The target is UPF0235 protein H0921_06575 from Gemmataceae, possibly just one domain of it: MTTLTVHNHPEGVVVEIWVQPRAKQNAFLGIHDGKWRIALTAPAQQGRANAALMAFLAEWLHLRRSQIVLLRGQTHRHKTLLLRDVTENQLRQHLRSLFSEGE

The starting binder is an antibody Fv, with a heavy and a light variable domain: VH: EVQLQQPGPVLVKPGPSVKISCKASGFTFDDTLIHWVKQSHGKSLEWIGLVELLSGNTYYNQQFKGKATLTVDTSSSTAYMDLNSLTSEDSAVYYCTRFVWLDVDNIVWGTGTTVTVSS VL: QIVLTQSPALMAASPGEKVTITCSVSSSSRILLFHWYQQKSETSPKPWIYGAFFPESGVPVRFSGSGSGTSYSLTISSMEAEDAATYYCQQFYGRRLTFGGGTKLEIK

A model of the two together, with the target as the first chain:
Amino acid sequence: MTTLTVHNHPEGVVVEIWVQPRAKQNAFLGIHDGKWRIALTAPAQQGRANAALMAFLAEWLHLRRSQIVLLRGQTHRHKTLLLRDVTENQLRQHLRSLFSEGE
Amino acid sequence: EVQLQQPGPVLVKPGPSVKISCKASGFTFDDTLIHWVKQSHGKSLEWIGLVELLSGNTYYNQQFKGKATLTVDTSSSTAYMDLNSLTSEDSAVYYCTRFVWLDVDNIVWGTGTTVTVSS
Amino acid sequence: QIVLTQSPALMAASPGEKVTITCSVSSSSRILLFHWYQQKSETSPKPWIYGAFFPESGVPVRFSGSGSGTSYSLTISSMEAEDAATYYCQQFYGRRLTFGGGTKLEIK
């Protein structure tokens, strides 16, 4: 298991997510206990949090909304998502490019 | 359990260099980063730079380029910082700290090394 | 360039008082790797609150983190003598660690 804690899937990669709702901003908070911690401004109501999560990930990771599939956690803060047509290596390289600024 | 062991206090004269070790135990070879931090007068914390443990690649704070050199010996799991051209302004506590990329669970600080440069 | 500004630089609190320490970040980010550290005299900084909100293992339940955007806080709901320490906020920006100036918290 890598530090990204994603899992291979025939259609892409699976990521485990913990949602922090009712935040003042949408943000990635790091990885804790094997889950991507994501703050969302959306209220705790599950339909709104799910839509906000998928919109945040699509924008932040430069994916189409159709690539992001909620597999589990419709009504829970712990969510399991499939990112279609993405490899772990591509995801890692994208995240590294976001963090490589500043030298 | 990860631990970062640093040497105890060092008293040196101005001019020469000092090399501070940071021996890691219990660490893994995944996305480990060793950062170095200067703490002056027991308060301000300044980032010096980092070394990527697997690649040996280094990245420096511009203010410390030319002052500090960061290296790693992967066979001994030890990172090093060499401070050259010592002056009294280099007197501080120096910490190494381990960070695994994006992971918030695995931050470990070294024991710290007090460097005193006496005129 | 990210600057973290902590406030206050020095404060004291009686046992049982609520304590709030603030940290302002010069700009916000969609990637918020933000932490609080506790440092007692003659020891290394100790990770205390990670991801802005989450106490480390062993941190008393009276400690909490909050905030958003450019403003973050560490709160002690009821001050105890053992909480006297210096607290630092810290953020990663790119490869760089950036620290606040620290808040020295004393017991009255």
């Amino acid at each position: 298991m890598t530090t990204l804690t994603v899992h291979n899937h025939p259609e892409g990669v699976v990521v485990e997510i913990w949602v922090q709702p009712r935040a003042k901003q949408n943000a990635f908070l790091g990885i804790h206990d094997g889950k991507w911690r994501i703050a969302l401004t959306a209220p705790a109501q599950q339909g709104r949090a799910n839509a906000a999560l998928m919109a945040f990930l699509a924008e932040w990771l430069h994916l189409r909304r159709s690539q992001i599939v909620l597999l589990r956690g419709q009504t829970h803060r712990h969510k399991t998502l499939l990112l279609r047509d993405v490899t772990e290596n591509q995801l890692r390289q994208h995240l590294r490019s976001l963090f490589s600024e500043g030298e | 359990e990860v631990q970062l062991q640093q040497p105890g206090p060092v008293l040196v004269k101005p001019g020469p260099s000092v090399k501070i070790s940071c021996k890691a135990s219990g660490f893994t070879f995944d996305d480990t980063l060793i950062h170095w931090v200067k703490q002056s007068h027991g308060k301000s914390l300044e980032w010096i730079g980092l070394v990527e443990l697997l690649s040996g690649n280094t990245y420096y704070n511009q203010q410390f380029k030319g002052k500090a050199t960061l290296t790693v010996d992967t066979s001994s799991s030890t990172a090093y910082m060499d401070l050259n051209s010592l002056t009294s302004e280099d007197s501080a506590v120096y910490y190494c700290t381990r960070f695994v990329w994006l992971d918030v669970d695995n931050i470990v600080w070294g024991t710290g090394t007090t460097v005193t440069v006496s005129s | 360039q990210i600057v973290l500004t902590q406030s206050p630089a020095l404060m004291a609190a009686s046992p049982g008082e609520k304590v709030t320490i603030t940290c302002s970040v010069s700009s916000s980010s969609r990637i918020l790797l933000f932490h609080w550290y506790q440092q007692k005299s003659e020891t290394s900084p100790k990770p205390w609150i990670y991801g802005a909100f989450f106490p480390e293992s062993g941190v008393p339940v009276r400690f909490s983190g909050s905030g958003s955007g450019t403003s973050y806080s560490l709160t002690i709901s009821s001050m105890e003598a053992e909480d006297a320490a210096t607290y630092y906020c810290q953020q990663f920006y790119g490869r760089r660690l950036t620290f606040g100036g620290g808040t020295k918290l004393e017991i009255k």

Residues are numbered sequentially along each chain, not by an antibody convention. The structures and every shift in binding described here are computed predictions, and none has been checked by experiment.

The site centres on a stretch of the target running from Ala27 to His32, mostly in strand conformation. In the starting design, heavy CDR-H3 forms backbone hydrogen bonds with target Ile31, and light CDR-L1 does the same with target Phe28. Nearby helices of the target present the hydrophobic Phe56, Trp60, Leu95 and Phe99, along with the positively charged Arg92 and Arg96, which pair with heavy Asp31. The target's N-terminal residues lie beside the heavy chain.

## Variant 1: heavy Trp101 to Glu

Changing heavy Trp101 to Glu, in CDR-H3, gives a design that ranks worse than the start. The tryptophan lies against target Leu95 and Arg96, while the glutamate loses both and meets target Phe99 instead. Its neighbours rearrange: heavy Leu102 trades target Ile31 for Leu95, and light Phe92 and Arg95 reach target Phe99.

An acid might seem a natural partner for target Arg96, but no salt bridge forms. This patch probably prefers a broad ring that can cover both a leucine and the aliphatic stem of an arginine. The start remains the running best.

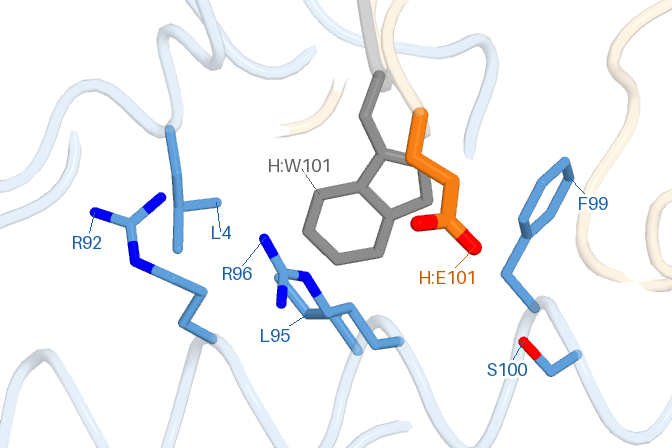
Heavy Trp101 to Glu near target Leu95, Arg96 and Phe99, with the old side chain in gray, the new one in orange and target residues in blue. In every panel, a dashed line is a polar contact in that particular model; the description keeps to bonds found in a majority of the models.

## Variant 2: light Arg30 to Trp and light Phe92 to Ser

Light Arg30 to Trp in CDR-L1, together with light Phe92 to Ser in CDR-L3, scores above the start. The arginine makes a salt bridge with target Glu59. The tryptophan gives that up and settles against target Phe56, Glu59 and Trp60, keeping the backbone hydrogen bond to target Phe28. At light position 92, neither side chain touches the target consistently.

Burying a large ring beside aromatic residues could well be worth more than the salt bridge, though the edits arrive together and neither can be credited alone. Both are carried forward in the new running best.

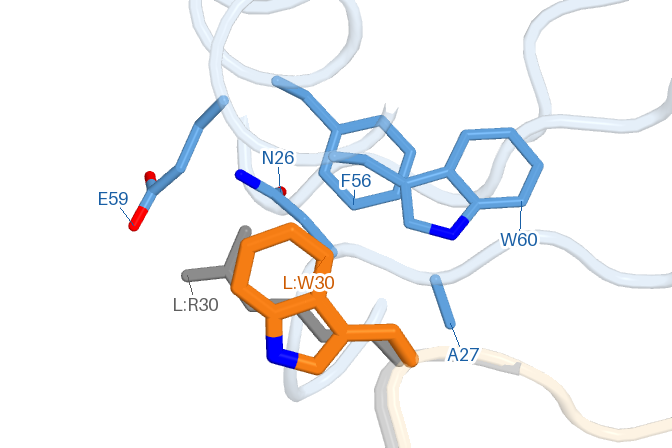
Light Arg30 to Trp beside target Phe56, Glu59 and Trp60.

## Variant 3: heavy Val100 to Leu

With heavy Val100 changed to Leu in CDR-H3, the design scores below the running best. The valine only grazes target Thr3, and the leucine makes an equally faint contact with target Thr2, which explains little. Valine's branching close to the backbone may suit the shape of this loop better, and it stays.

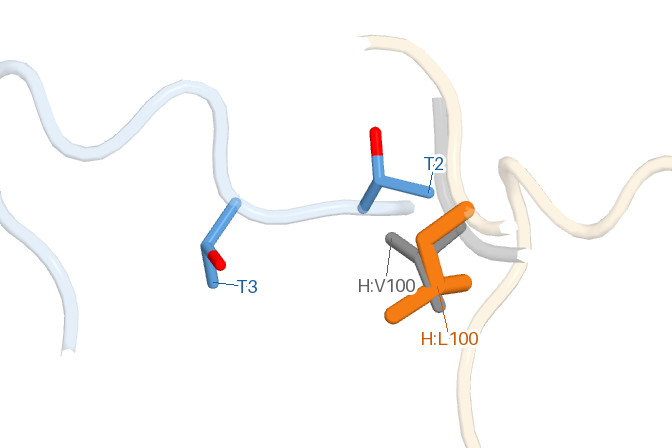
Heavy Val100 to Leu next to target Thr2 and Thr3.

## Variant 4: light Tyr93 to Leu

Light Tyr93 to Leu, in CDR-L3, ranks about level with the running best. The tyrosine rests against target Gly102, and the leucine keeps that contact while adding target Phe99. Meanwhile light Trp30 exchanges target Glu59 for Leu98, and light Ile31 lets go of target Trp60. The gains and losses may simply cancel, and the edit is not kept.

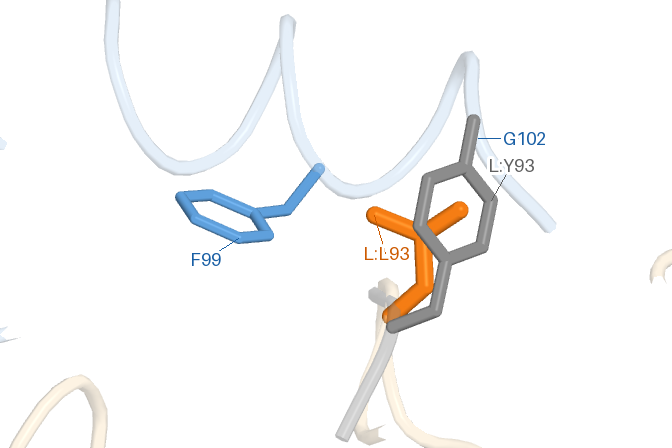
Light Tyr93 to Leu with target Phe99 and Gly102.

## Variant 5: heavy Asp30 to Gly

The ranking is essentially unchanged when heavy Asp30, in CDR-H1, becomes Gly. The aspartate brushes target Met1 and Thr3, and the glycine brushes only Met1. Since the whole side chain can go without apparent cost, it probably contributes little at this edge of the site. The running best stays as it is.

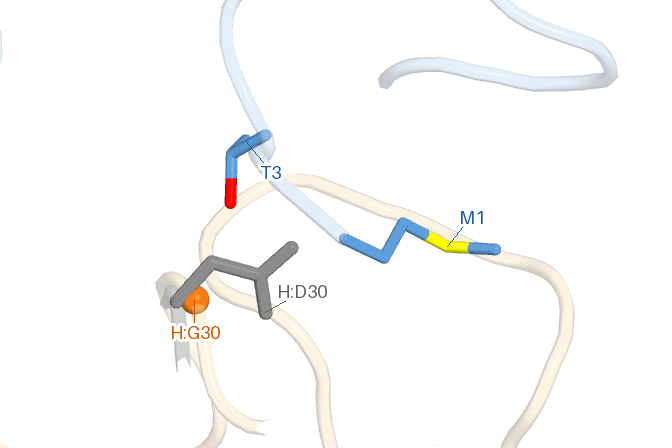
Heavy Asp30 to Gly near target Met1 and Thr3.

## Variant 6: light Tyr93 to Ser

Changing light Tyr93 to Ser produces a variant that ranks better than the running best. The tyrosine's contact with target Gly102 gives way to a glancing one with target Phe99. Light Ile31 also loses target Trp60, and light Arg95 loses a salt bridge to target Glu103.

These contacts do not account for the improvement. Given that leucine makes no difference here, one reading is that a small polar residue fits beside the target's C-terminal tail more comfortably than either bulky one. Light Ser93 is carried forward.

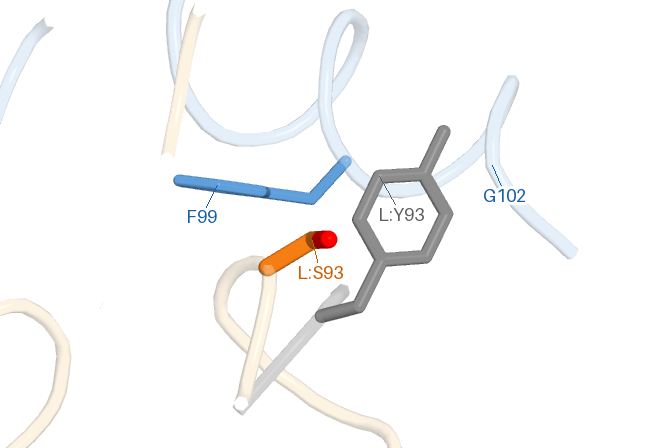
Light Tyr93 to Ser with target Phe99 and Gly102.

## Variant 7: heavy Glu52 to Gln

Heavy Glu52 to Gln, in CDR-H2, ranks worse than the running best. The glutamate forms a salt bridge with target Arg96, whereas the glutamine finds no lasting partner. Light Arg95 also ceases to sit close to target Arg96, but relieving that like-charge pairing is evidently not enough. Glutamine has nearly the shape of glutamate, so the negative charge is probably what matters. Heavy Glu52 is retained.

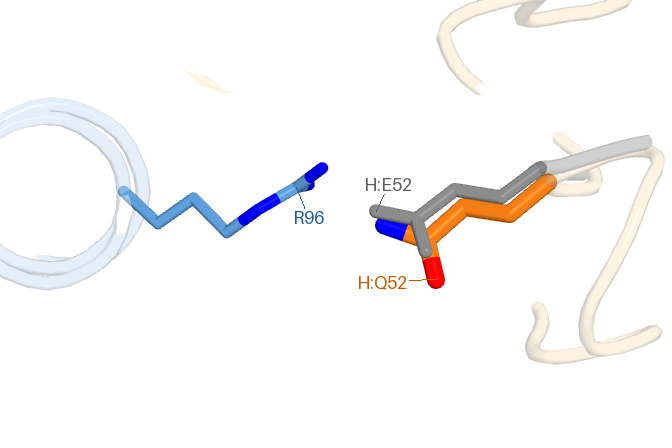
Heavy Glu52 to Gln opposite target Arg96.

## Variant 8: heavy Tyr59 to Asn

Replacing heavy Tyr59 with Asn, also in CDR-H2, puts the score below that of the running best. The tyrosine has no persistent contact with the target. The asparagine touches target Glu103, and light Ile31 regains target Trp60, so the contacts alone would suggest the opposite result. The ring may help support the antibody's own loops, and the edit is dropped.

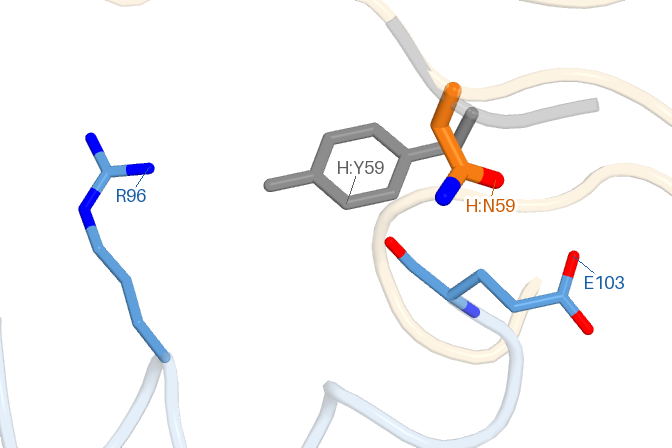
Heavy Tyr59 to Asn with target Arg96 and Glu103.

## Variant 9: heavy Asp103 to Tyr

The variant with heavy Asp103 changed to Tyr, in CDR-H3, scores above the running best. The aspartate touches only target Thr3, while the tyrosine spreads across target Thr3, Thr5 and Ile31. Heavy Val100 loses its contact with target Thr3, heavy Asp105 loses its hydrogen bond to target His32, and light Arg95 is no longer close to target Arg96.

Threonine methyl groups and an isoleucine make a fairly nonpolar surface, which likely suits a ring better than a carboxylate that is costly to strip of water. Heavy Tyr103 joins the running best.

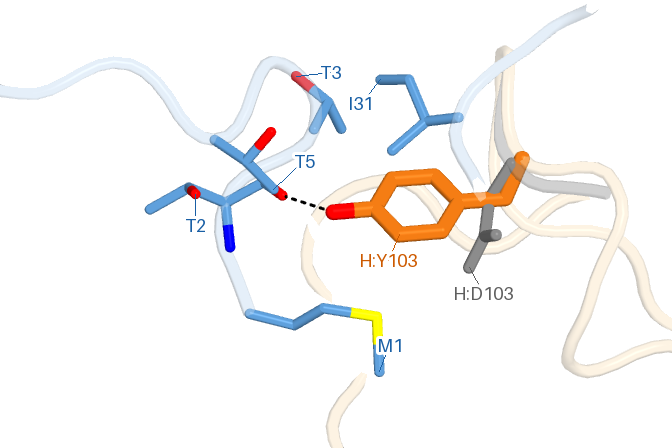
Heavy Asp103 to Tyr beside target Thr3, Thr5 and Ile31.

## Variant 10: heavy Arg98 to Met

Heavy Arg98 to Met, at the base of CDR-H3, scores much the same as the running best. Neither side chain engages the target in a sustained way, and the only change at the interface is that light Arg95 again approaches target Arg96. The charge at heavy position 98 seems to matter little to predicted binding, and the edit is not adopted.

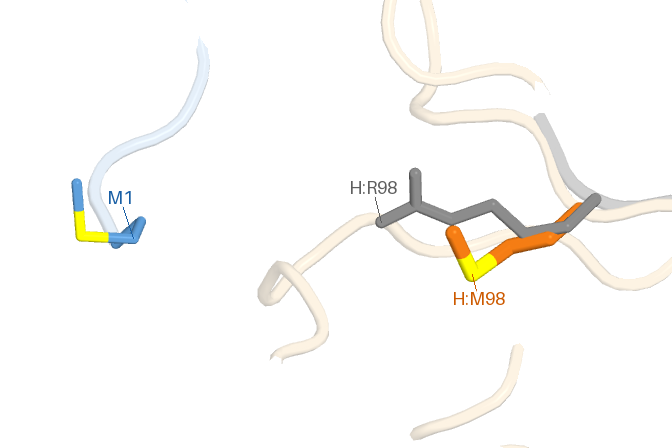
Heavy Arg98 to Met, shown with target Met1.

## Variant 11: light Leu32 to Lys and light Leu33 to Tyr

Making light Leu32 to Lys and light Leu33 to Tyr together, both in CDR-L1, gives a variant that ranks far worse than the running best. Light Leu32 lies against target Gln25 and Ala27 and bonds through its backbone to target Phe28, but the lysine loses all of this and touches target Phe99. Light Leu33 sits against target Phe28 and Leu29, while the tyrosine meets only target Gly30.

The disruption spreads. Light Ser29 and Trp30 lose their backbone hydrogen bonds to target Gln25 and Phe28 respectively, and heavy Leu102 loses contact with target Phe28. It looks as though a charge and a larger ring together dislodge the loop from the strand, although their separate shares are unknown. Both leucines stay.

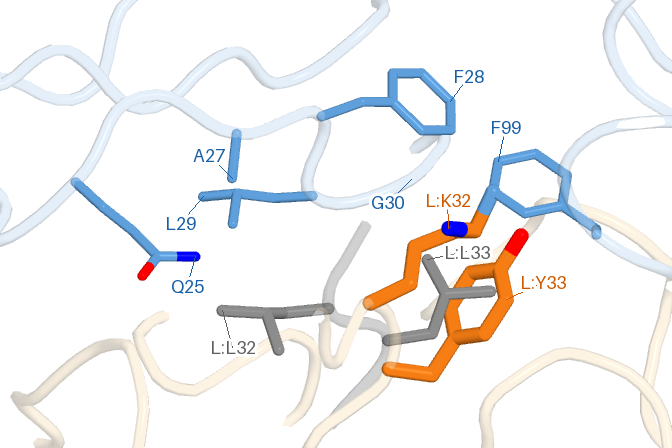
Light Leu32 to Lys and light Leu33 to Tyr with target Gln25, Ala27, Phe28, Leu29, Gly30 and Phe99.

## Variant 12: heavy Trp101 to Glu and light Leu32 to Asn

Combining heavy Trp101 to Glu with light Leu32 to Asn scores far below the running best. The tryptophan here covers target Arg92, Leu95 and Arg96, and the glutamate again reaches only target Phe99. The asparagine preserves the backbone bond to target Phe28 but loses the leucine's contacts with target Gln25 and Ala27. Light Ser68 also comes away from target Ala23.

The glutamate is unfavourable alone in variant 1, so it probably bears part of the cost. The larger drop suggests that losing the leucine hurts too, but the background has changed and the asparagine is not tested by itself. Neither edit is kept.

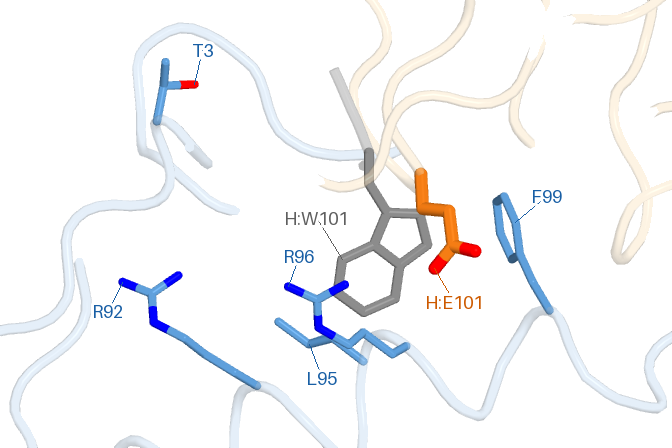
Heavy Trp101 to Glu near target Arg92, Leu95, Arg96 and Phe99.

## Variant 13: light Ser29 to Asn

Light Ser29 to Asn, in CDR-L1, leaves the ranking about where it is. Both residues hydrogen-bond to target Gln25 through their backbone, which presumably explains why one small polar side chain serves as well as another. The running best keeps its serine.

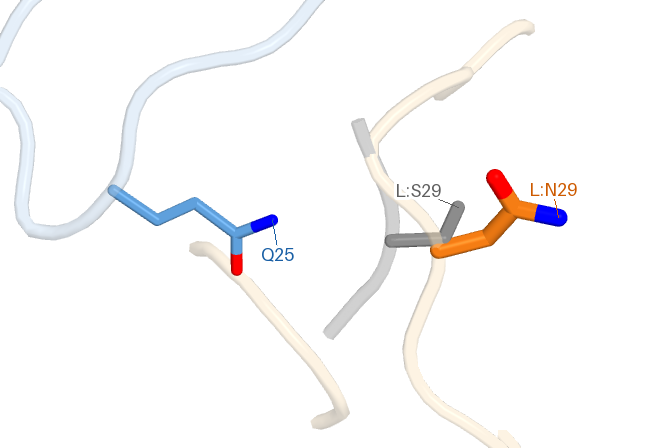
Light Ser29 to Asn next to target Gln25.

## Variant 14: light Tyr50 to Ser

When light Tyr50, a framework residue, becomes Ser, the design ranks better than the running best. The tyrosine leans on target His32 and hydrogen-bonds to it, whereas the serine makes no regular contact. Light Trp30 also loses target Phe56.

With only contacts lost, the cause is unclear. A smaller residue may ease crowding around target His32, which heavy CDR-H3 also approaches. Light Ser50 is carried forward.

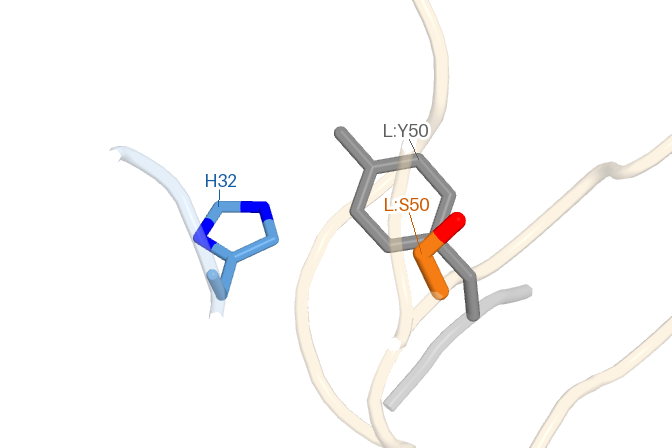
Light Tyr50 to Ser beside target His32.

## Variant 15: heavy Val104 to Gly

Changing heavy Val104 to Gly, in CDR-H3, ranks far worse than the running best. The backbone hydrogen bond to target Ile31 survives, but the valine's contact with target His32 disappears, and light Phe53 replaces light Leu33 against target Leu29. Valine favours an extended backbone while glycine is very flexible, so the edit probably both removes packing and loosens the segment that pairs with the strand. The valine is retained.

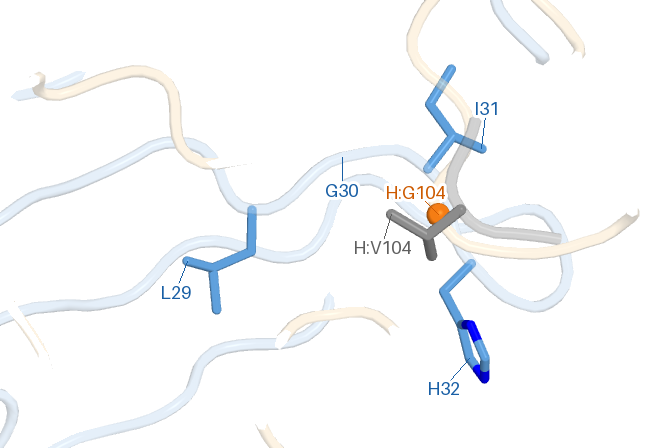
Heavy Val104 to Gly along target Leu29, Gly30, Ile31 and His32.

## The final design

The overall best is variant 14, with this sequence: VH: EVQLQQPGPVLVKPGPSVKISCKASGFTFDDTLIHWVKQSHGKSLEWIGLVELLSGNTYYNQQFKGKATLTVDTSSSTAYMDLNSLTSEDSAVYYCTRFVWLYVDNIVWGTGTTVTVSS VL: QIVLTQSPALMAASPGEKVTITCSVSSSSWILLFHWYQQKSETSPKPWISGAFFPESGVPVRFSGSGSGTSYSLTISSMEAEDAATYYCQQSSGRRLTFGGGTKLEIK

It carries heavy Asp103 to Tyr, and light Arg30 to Trp, Tyr50 to Ser, Phe92 to Ser and Tyr93 to Ser. It ranks far better than the start, and its interface is predicted with confidence. In this model heavy Tyr103 also hydrogen-bonds to the backbone of target Thr3, and light Trp30 rests against target Trp60.

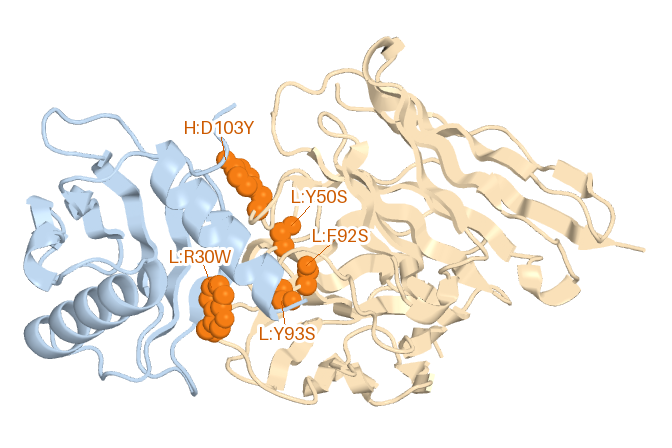
The final complex, with the target in pale blue, the binder in pale orange and the side chains that differ from the start as orange spheres.

## What this target wants

The predictions favour a binder that grips the target's strand through backbone hydrogen bonds, from light positions 30 and 32 to target Phe28 and from heavy positions 102 and 104 to target Ile31. Aliphatic side chains accompany this pairing: light Leu32 and Leu33, and heavy Leu102 and Val104. Around it they favour large aromatics, with heavy Trp101 over target Leu95 and Arg96, heavy Tyr103 over target Thr3, Thr5 and Ile31, and probably light Trp30 by target Trp60. Target Arg96 calls for a negative charge at heavy position 52, alongside heavy Asp31, which pairs with both Arg92 and Arg96 of the target.

Serine is preferred to tyrosine at light positions 50 and 93, so more contact does not always mean better predicted binding. Heavy positions 30 and 98 and light position 29 tolerate the edits tried, while heavy Val100 and Tyr59 are better left alone despite their sparse contacts. The changes to avoid are a glutamate in place of heavy Trp101, loss of the charge at heavy Glu52, a glycine at heavy position 104 and, with the doubt that paired edits leave, polar or bulkier replacements for light Leu32 and Leu33.